# A nanobody against a halobacterial DUF5783 family protein

The target was a DUF5783 family protein from Halobacteria: MATFDPEKFEDKYVHYFPELQRAYKNAFNRINEQYDSTLVHAIDQQVLNESEPFYEEGEFRIELPDDPYDRITGVVVEEEQFETVLEAHIEAIEAELERVFNI

The starting nanobody, numbered sequentially along its chain, was: EVQLVESGGGLVQAGGSLRLSCVASGIHGTMIFMAWYRQPPGNERDWVATILLGYSLYADSVKGRFTVSRDNAKNTLYLQMNSLEPEDTATYYCWDYFGDIWGQGTLVTVSS

A model of the two together, with the target as the first chain:
């Protein structure tokens, strides 16, 4: 079981690549079961694939690319519903990061 | 149902280049966790390169010669292989971490 080291998270893709993969995979699976699958796939593929996780002040934070709603194509969705699902997905990623690192 | 299909393999002389493609079809988990592996004749599969969140990692043996990239609009993962050597001869596979699935592979043969 890997011990989480915040300094190693500054170079997270070298030190924590499997943990990042597991967290994003588990979050996707959970959100895909709760919300419209077409929307969840679009958010994953068109918004979150350009996201970046950070660890700051004892918490994980997911940084999004600019103008997330404007990036969505191939799905008709109102902005309010998009924001609801995106926020849930981000929170799931943050929760899975805490779980994977035991914190 | 998710499927991965590799293409672009073939016969090439040492020093040459090839670009492999991996097309994902069906309901695909997340494109952000994909990798290339290769299996030399008579050997086990070896890791080649991985892409995560736009970040790329490479095995030491291919650093500087191979580049992995992704086209999200086409659900396609690429492997650009330059300065090929006979030791790069292998069947190349793409792998999707989310579905834990492999493509059927594309053969690359590098001749002297």
């Amino acid at each position: 079981m890997a011990t989480f080291d915040p300094e190693k998270f500054e170079d997270k893709y070298v030190h924590y690549f499997p943990e990042l993969q597991r967290a994003y995979k588990n979050a996707f699976n959970r959100i895909n079961e709760q919300y419209d699958s077409t929307l969840v796939h679009a958010i994953d593929q068109q918004v979150l694939n350009e996201s970046e996780p950070f660890y700051e002040e004892g918490e994980f934070r997911i940084e999004l690319p600019d103008d997330p709603y404007d990036r969505i194509t191939g799905v008709v969705v109102e902005e309010e519903q998009f924001e609801t699902v995106l926020e849930a997905h981000i929170e799931a990623i943050e929760a899975e990061l805490e779980r994977v690192f035991n914190i | 149902e998710v499927q991965l299909v590799e293409s672009g393999g073939g016969l090439v002389q040492a020093g040459g280049s090839l670009r492999l493609s991996c097309v994902a079809s069906g309901i695909h988990g997340t494109m952000i966790f994909m990798a290339w592996y290769r299996q030399p004749p008579g050997n086990e599969r070896d890791w080649v390169a991985t892409i995560l969140l736009g970040y790329s990692l490479y095995a030491d043996s291919v650093k500087g010669r191979f580049t992995v990239s992704r086209d999200n609009a086409k659900n396609t993962l690429y492997l650009q292989m330059n300065s090929l050597e006979p030791e790069d001869t292998a069947t190349y596979y793409c792998w999707d971490y989310f579905g834990d699935i492999w493509g059927q592979g594309t053969l690359v043969t590098v001749s002297s």

All structures and effects on binding described here came from a prediction model, not from laboratory measurement.

## CDR2 and the surface around the target's Y13

Introduced into the binder, L53→I gave a lower predicted affinity. The CDR2 leucine had rested against the target's Y13, Y24 and P53, whereas the mutant could not be placed reliably. Isoleucine is equally hydrophobic but branches nearer the backbone, so I suspected its shape.

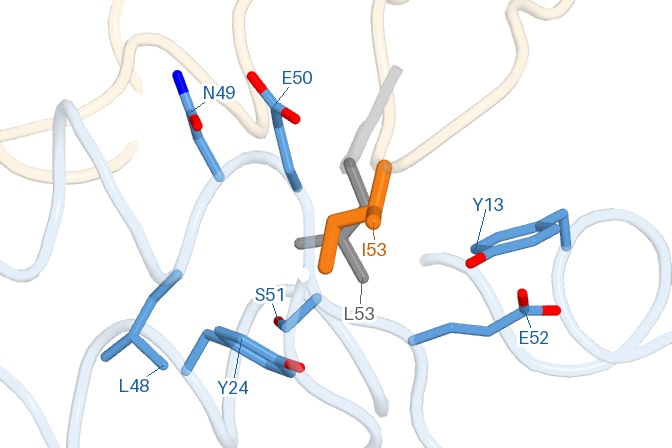
L53→I, overlaid on the earlier pose by the target's Y13 and Y24, with the old side chain gray, the new one orange and target residues blue. In every panel, a dashed line is a polar contact in that particular model; the text goes by what most predictions agree on, which may be fewer bonds.

By the model's reckoning, the L57→Y mutant was a weaker binder than the running best, still the starting design. L57 had only grazed the target's Y13. A tyrosine may have crowded this edge, though the modelled complex was too uncertain to tell.

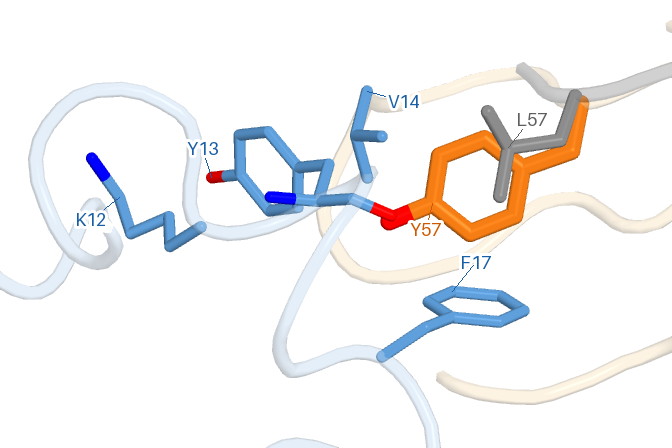
L57→Y, overlaid on the earlier pose near the target's Y13 and F17.

I'd call Y55→R a predicted loser for binding the target. The binder's tyrosine had leaned on the target's Y13, and with arginine no dependable arrangement emerged. A flexible, charged chain was probably a poor substitute for that ring.

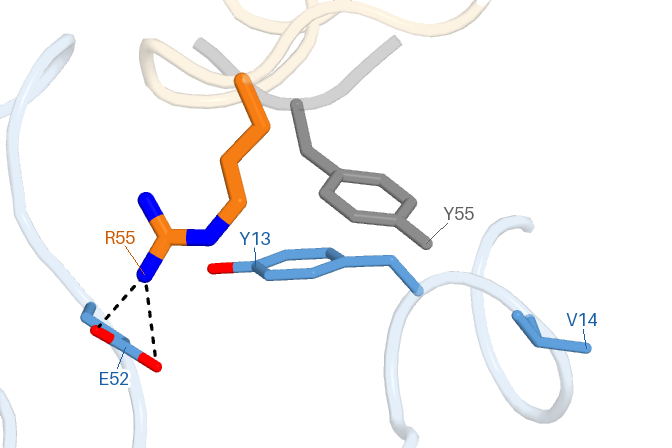
Y55→R beside the target's Y13, V14 and E52.

Introducing L53→T into the binder decreased its predicted affinity, and again the docking was uncertain. Threonine is smaller and more polar than leucine but shares isoleucine's early branch. Both results suggested that leucine's shape suited the surface by the target's Y24.

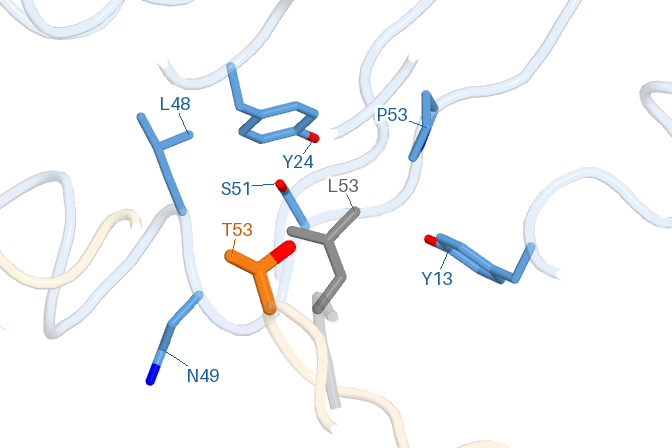
L53→T among the target's Y13, Y24 and P53.

With L52→M, the computed affinity was essentially conserved. Leucine had touched the target's Y13, F17 and L20; methionine kept the aromatic partners but missed L20. A flexible hydrophobic chain apparently served about as well, and leucine stayed.

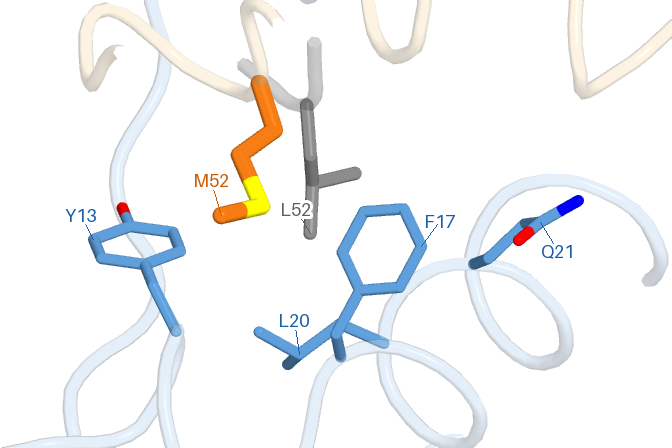
L52→M with the target's Y13, F17 and L20.

The L52→F mutant was, by the model's reckoning, a stronger binder than the running best. Phenylalanine kept leucine's partners and also reached the target's Q21 and Y24, although the binder's L53 lost touch with the target's P53. The broad ring seemed to fill this aromatic-rich helical surface more completely. This mutant became the running best.

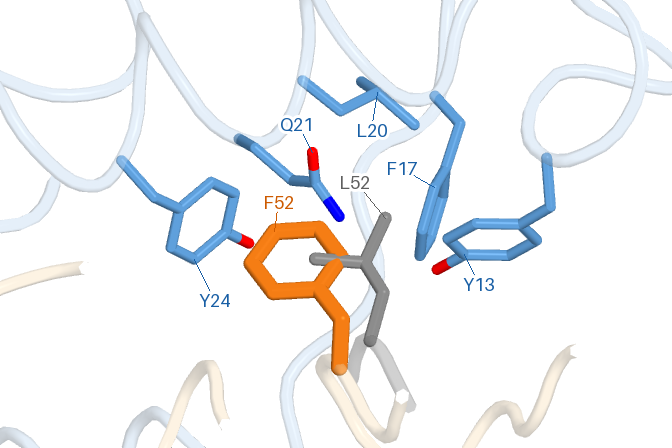
L52→F amid the target's Y13, F17, L20, Q21 and Y24.

I'd call Y55→F a loser in predicted binding. Either ring lay against the target's Y13, so the contacts did not explain the drop. The hydroxyl may have suited a partly exposed position, but that was a guess, and tyrosine was retained.

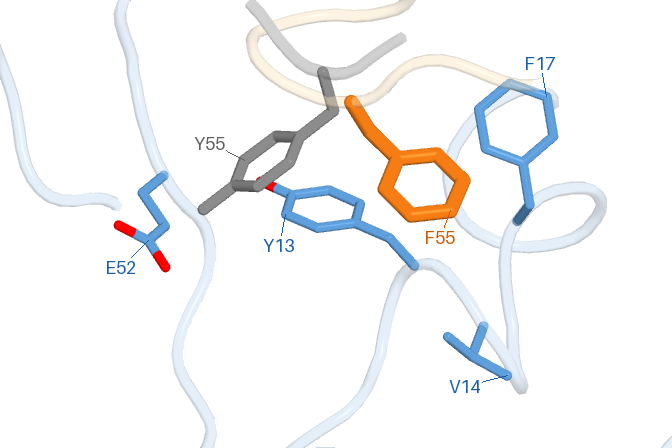
Y55→F next to the target's Y13 and V14.

## CDR1 and the target's Q21 and D44

Introducing F33→I/L53→F/Y55→E sharply decreased the predicted affinity. In the running best, the binder's F33 lay on the target's Q21, L53 on Y24 and N49, and Y55 on Y13. The mutant had no trustworthy placement. Positions 53 and 55 had already looked sensitive, but I could not apportion the blame.

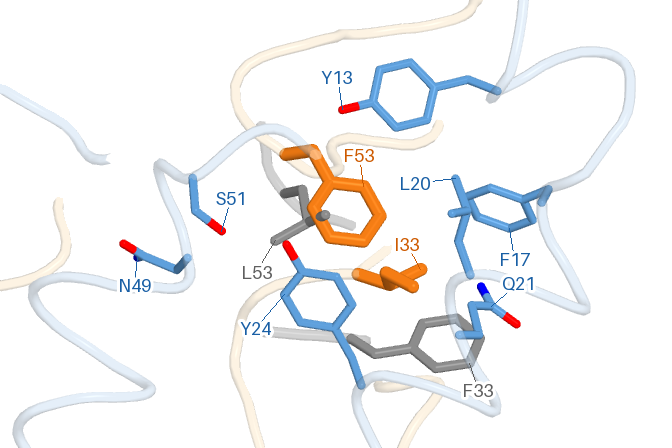
The L53→F and F33→I replacements near the target's Q21, Y24 and N49.

Introduced into CDR1, T30→V left the modelled affinity about the same. Threonine had hydrogen-bonded to the target's D44, while valine, similar in shape but lacking the hydroxyl, made no lasting contact. That bond therefore seemed to contribute little, though threonine stayed.

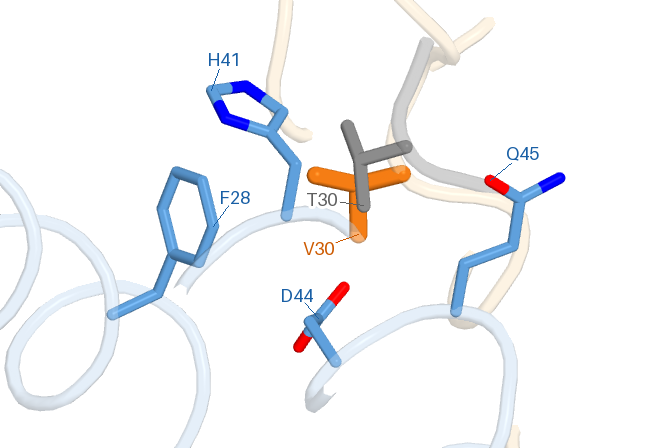
T30→V near the target's H41 and D44.

The model rated the T30→R mutant a weaker binder than the running best. Arginine might in principle have replaced the hydrogen bond to the target's D44 with a salt bridge, but the complex could not be modelled with confidence. Since valine was tolerated, I suspected excess length or charge more than the missing hydroxyl.

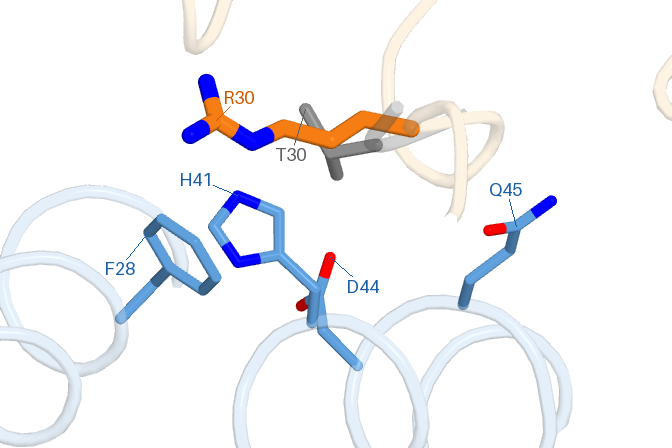
T30→R with the target's F28, H41 and D44.

I'd call F33→S a predicted winner, by a wide margin. Phenylalanine had simply pressed against the target's Q21, whereas serine hydrogen-bonded to it. The binder's I32 lost its contact with the target's D44, evidently at an acceptable cost. A small hydroxyl group plausibly suited the glutamine amide and relieved crowding beside the binder's F52. The running best now carried F33→S/L52→F.

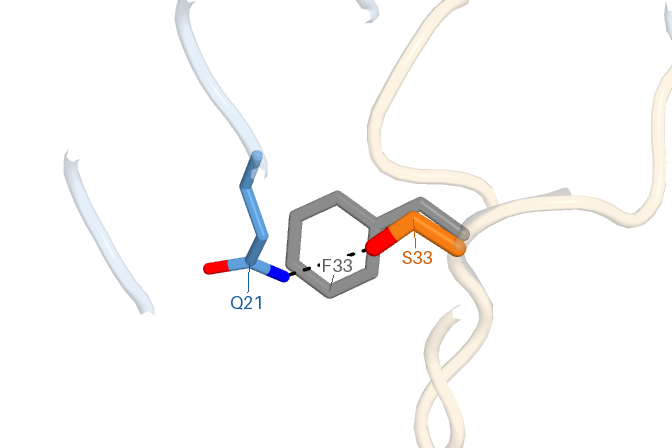
F33→S and the target's Q21.

Introducing S33→L greatly decreased the computed affinity. Leucine traded the hydrogen bond with the target's Q21 for plain packing, and the binder's Y97 lost its backbone hydrogen bond to the target's K25. As with phenylalanine, hydrophobic bulk seemed ill suited here, so serine remained.

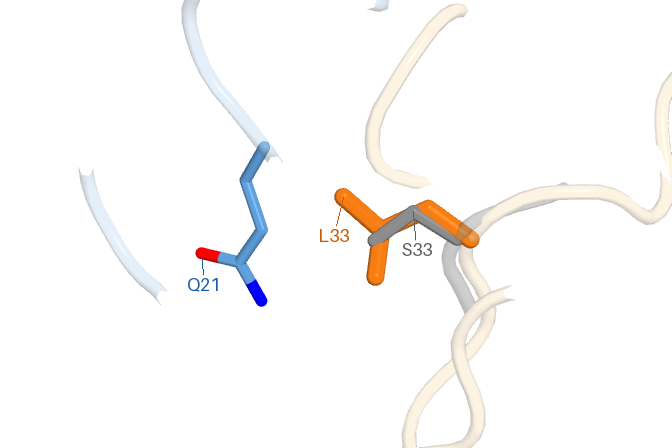
S33→L and the target's Q21.

## CDR3 and the rim of the interface

Introduced into CDR2, G54→R gave a predicted affinity that was roughly unchanged. Glycine had made no persistent contact, while arginine formed a salt bridge with the target's E50 and hydrogen-bonded to its backbone. Exposed ion pairs often barely repay the cost of shedding water and ordering a long chain, which may have applied here. The replacement was not kept at this stage.

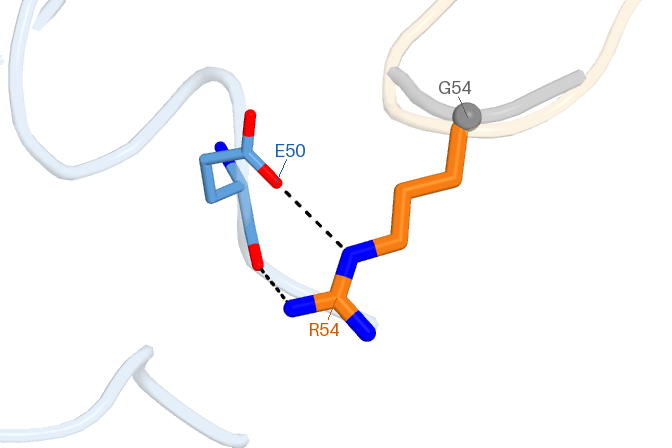
G54→R and the target's E50.

By the model's reckoning, the Y97→R mutant bound more weakly than the running best. This CDR3 tyrosine had lain across the target's Q21 and K25, with a backbone hydrogen bond to K25. Arginine packed against Q21 and hydrogen-bonded to it but lost K25, and the binder's F98 came away from the target's F28. A positive charge near the target's R22 and K25 may also have been unwelcome.

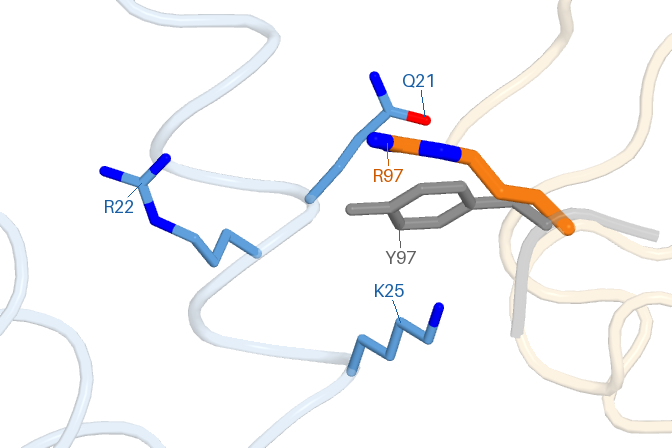
Y97→R beside the target's Q21, R22 and K25.

I'd call T30→N/S33→Q/F98→M a heavy loser for predicted binding. N30 hydrogen-bonded to the target's D44, which threonine by then only brushed. Q33 kept a hydrogen bond to the target's Q21, adding packing and a bond to its backbone. However, M98 held the target's K25 and F28 without phenylalanine's contact to Y24, and the binder's I32 lost the target's L48. The added hydrogen bonds apparently did not compensate, though no replacement could be singled out.

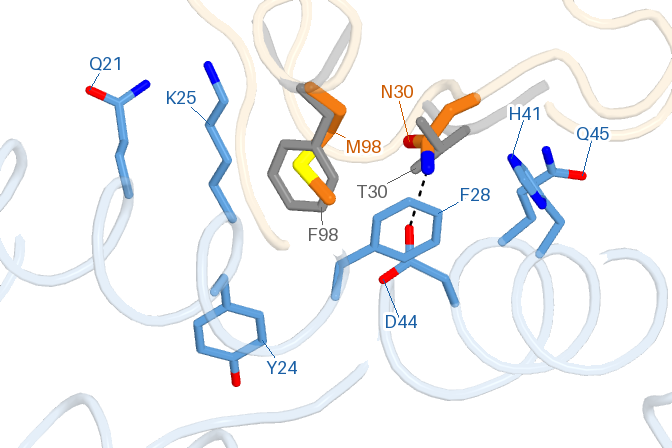
The F98→M and T30→N replacements with the target's Y24, K25, F28 and D44.

Introducing G29→V/G54→R/G99→L increased the predicted affinity. V29 only skimmed the target's H41 and Q45, as glycine had. R54 again paired with the target's E50, and L99 brushed its H41, where neither glycine had made steady contact. Elsewhere in CDR1, H28 gained packing on the target's S37, T30 on H41, and M31 a backbone hydrogen bond to Q45. Replacing glycines may have steadied the loops, but although G54→R alone had been neutral, I could not divide the credit. All three were kept.

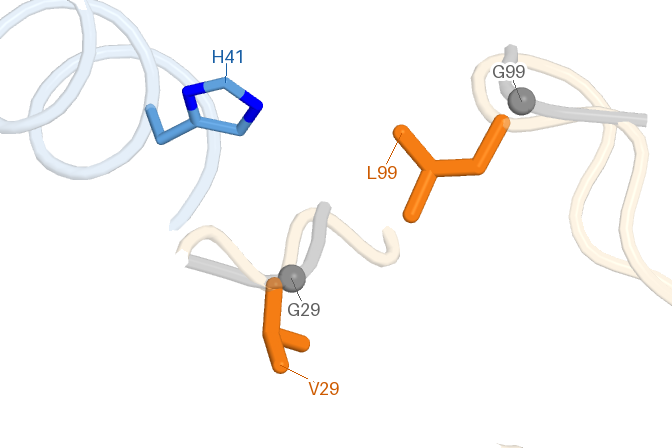
The G29→V and G99→L replacements around the target's H41.

## What the target wants from a binder

The best design overall carried G29→V/F33→S/L52→F/G54→R/G99→L. It had a confidently modelled interface and was predicted to bind far better than the starting nanobody.

Its sequence was: EVQLVESGGGLVQAGGSLRLSCVASGIHVTMISMAWYRQPPGNERDWVATIFLRYSLYADSVKGRFTVSRDNAKNTLYLQMNSLEPEDTATYYCWDYFLDIWGQGTLVTVSS

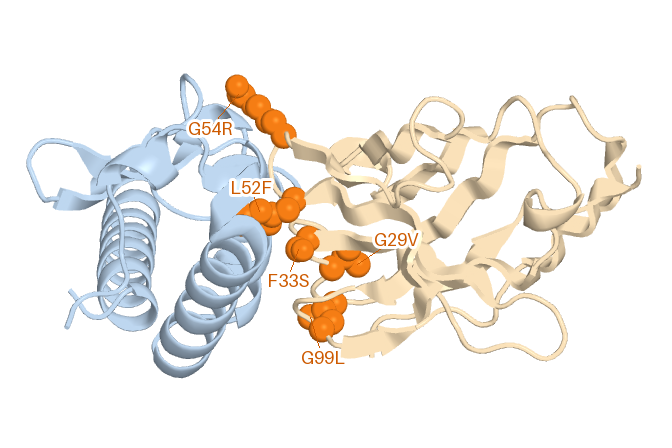
The whole final complex, with the target pale blue, the binder pale orange and side chains that differ from the start as orange spheres.

The predictions favored an aromatic ring at binder position 52, spanning the target's Y13, F17, L20, Q21 and Y24, together with a small, polar serine at 33 to hydrogen-bond to Q21. Around these they preferred leucine at 53 and 57, and tyrosine at 55 and 97. The binder's F98 covered the target's Y24, K25 and F28, though it was never replaced on its own. The same caution applied to V29 and L99, and the binder's H28, I32 and framework contacts with the target's Q45 and N49 went untested.

The predictions disfavored hydrophobic bulk at binder position 33, early-branching side chains at 53, tyrosine at 57, loss of the hydroxyl at 55, and arginine at 30, 55 or 97. Position 30 accepted compact threonine or valine, and arginine was tolerated at 54, opposite the target's E50. Overall, fitting each side chain's size and chemistry to its site appeared to matter more than accumulating hydrogen bonds or salt bridges.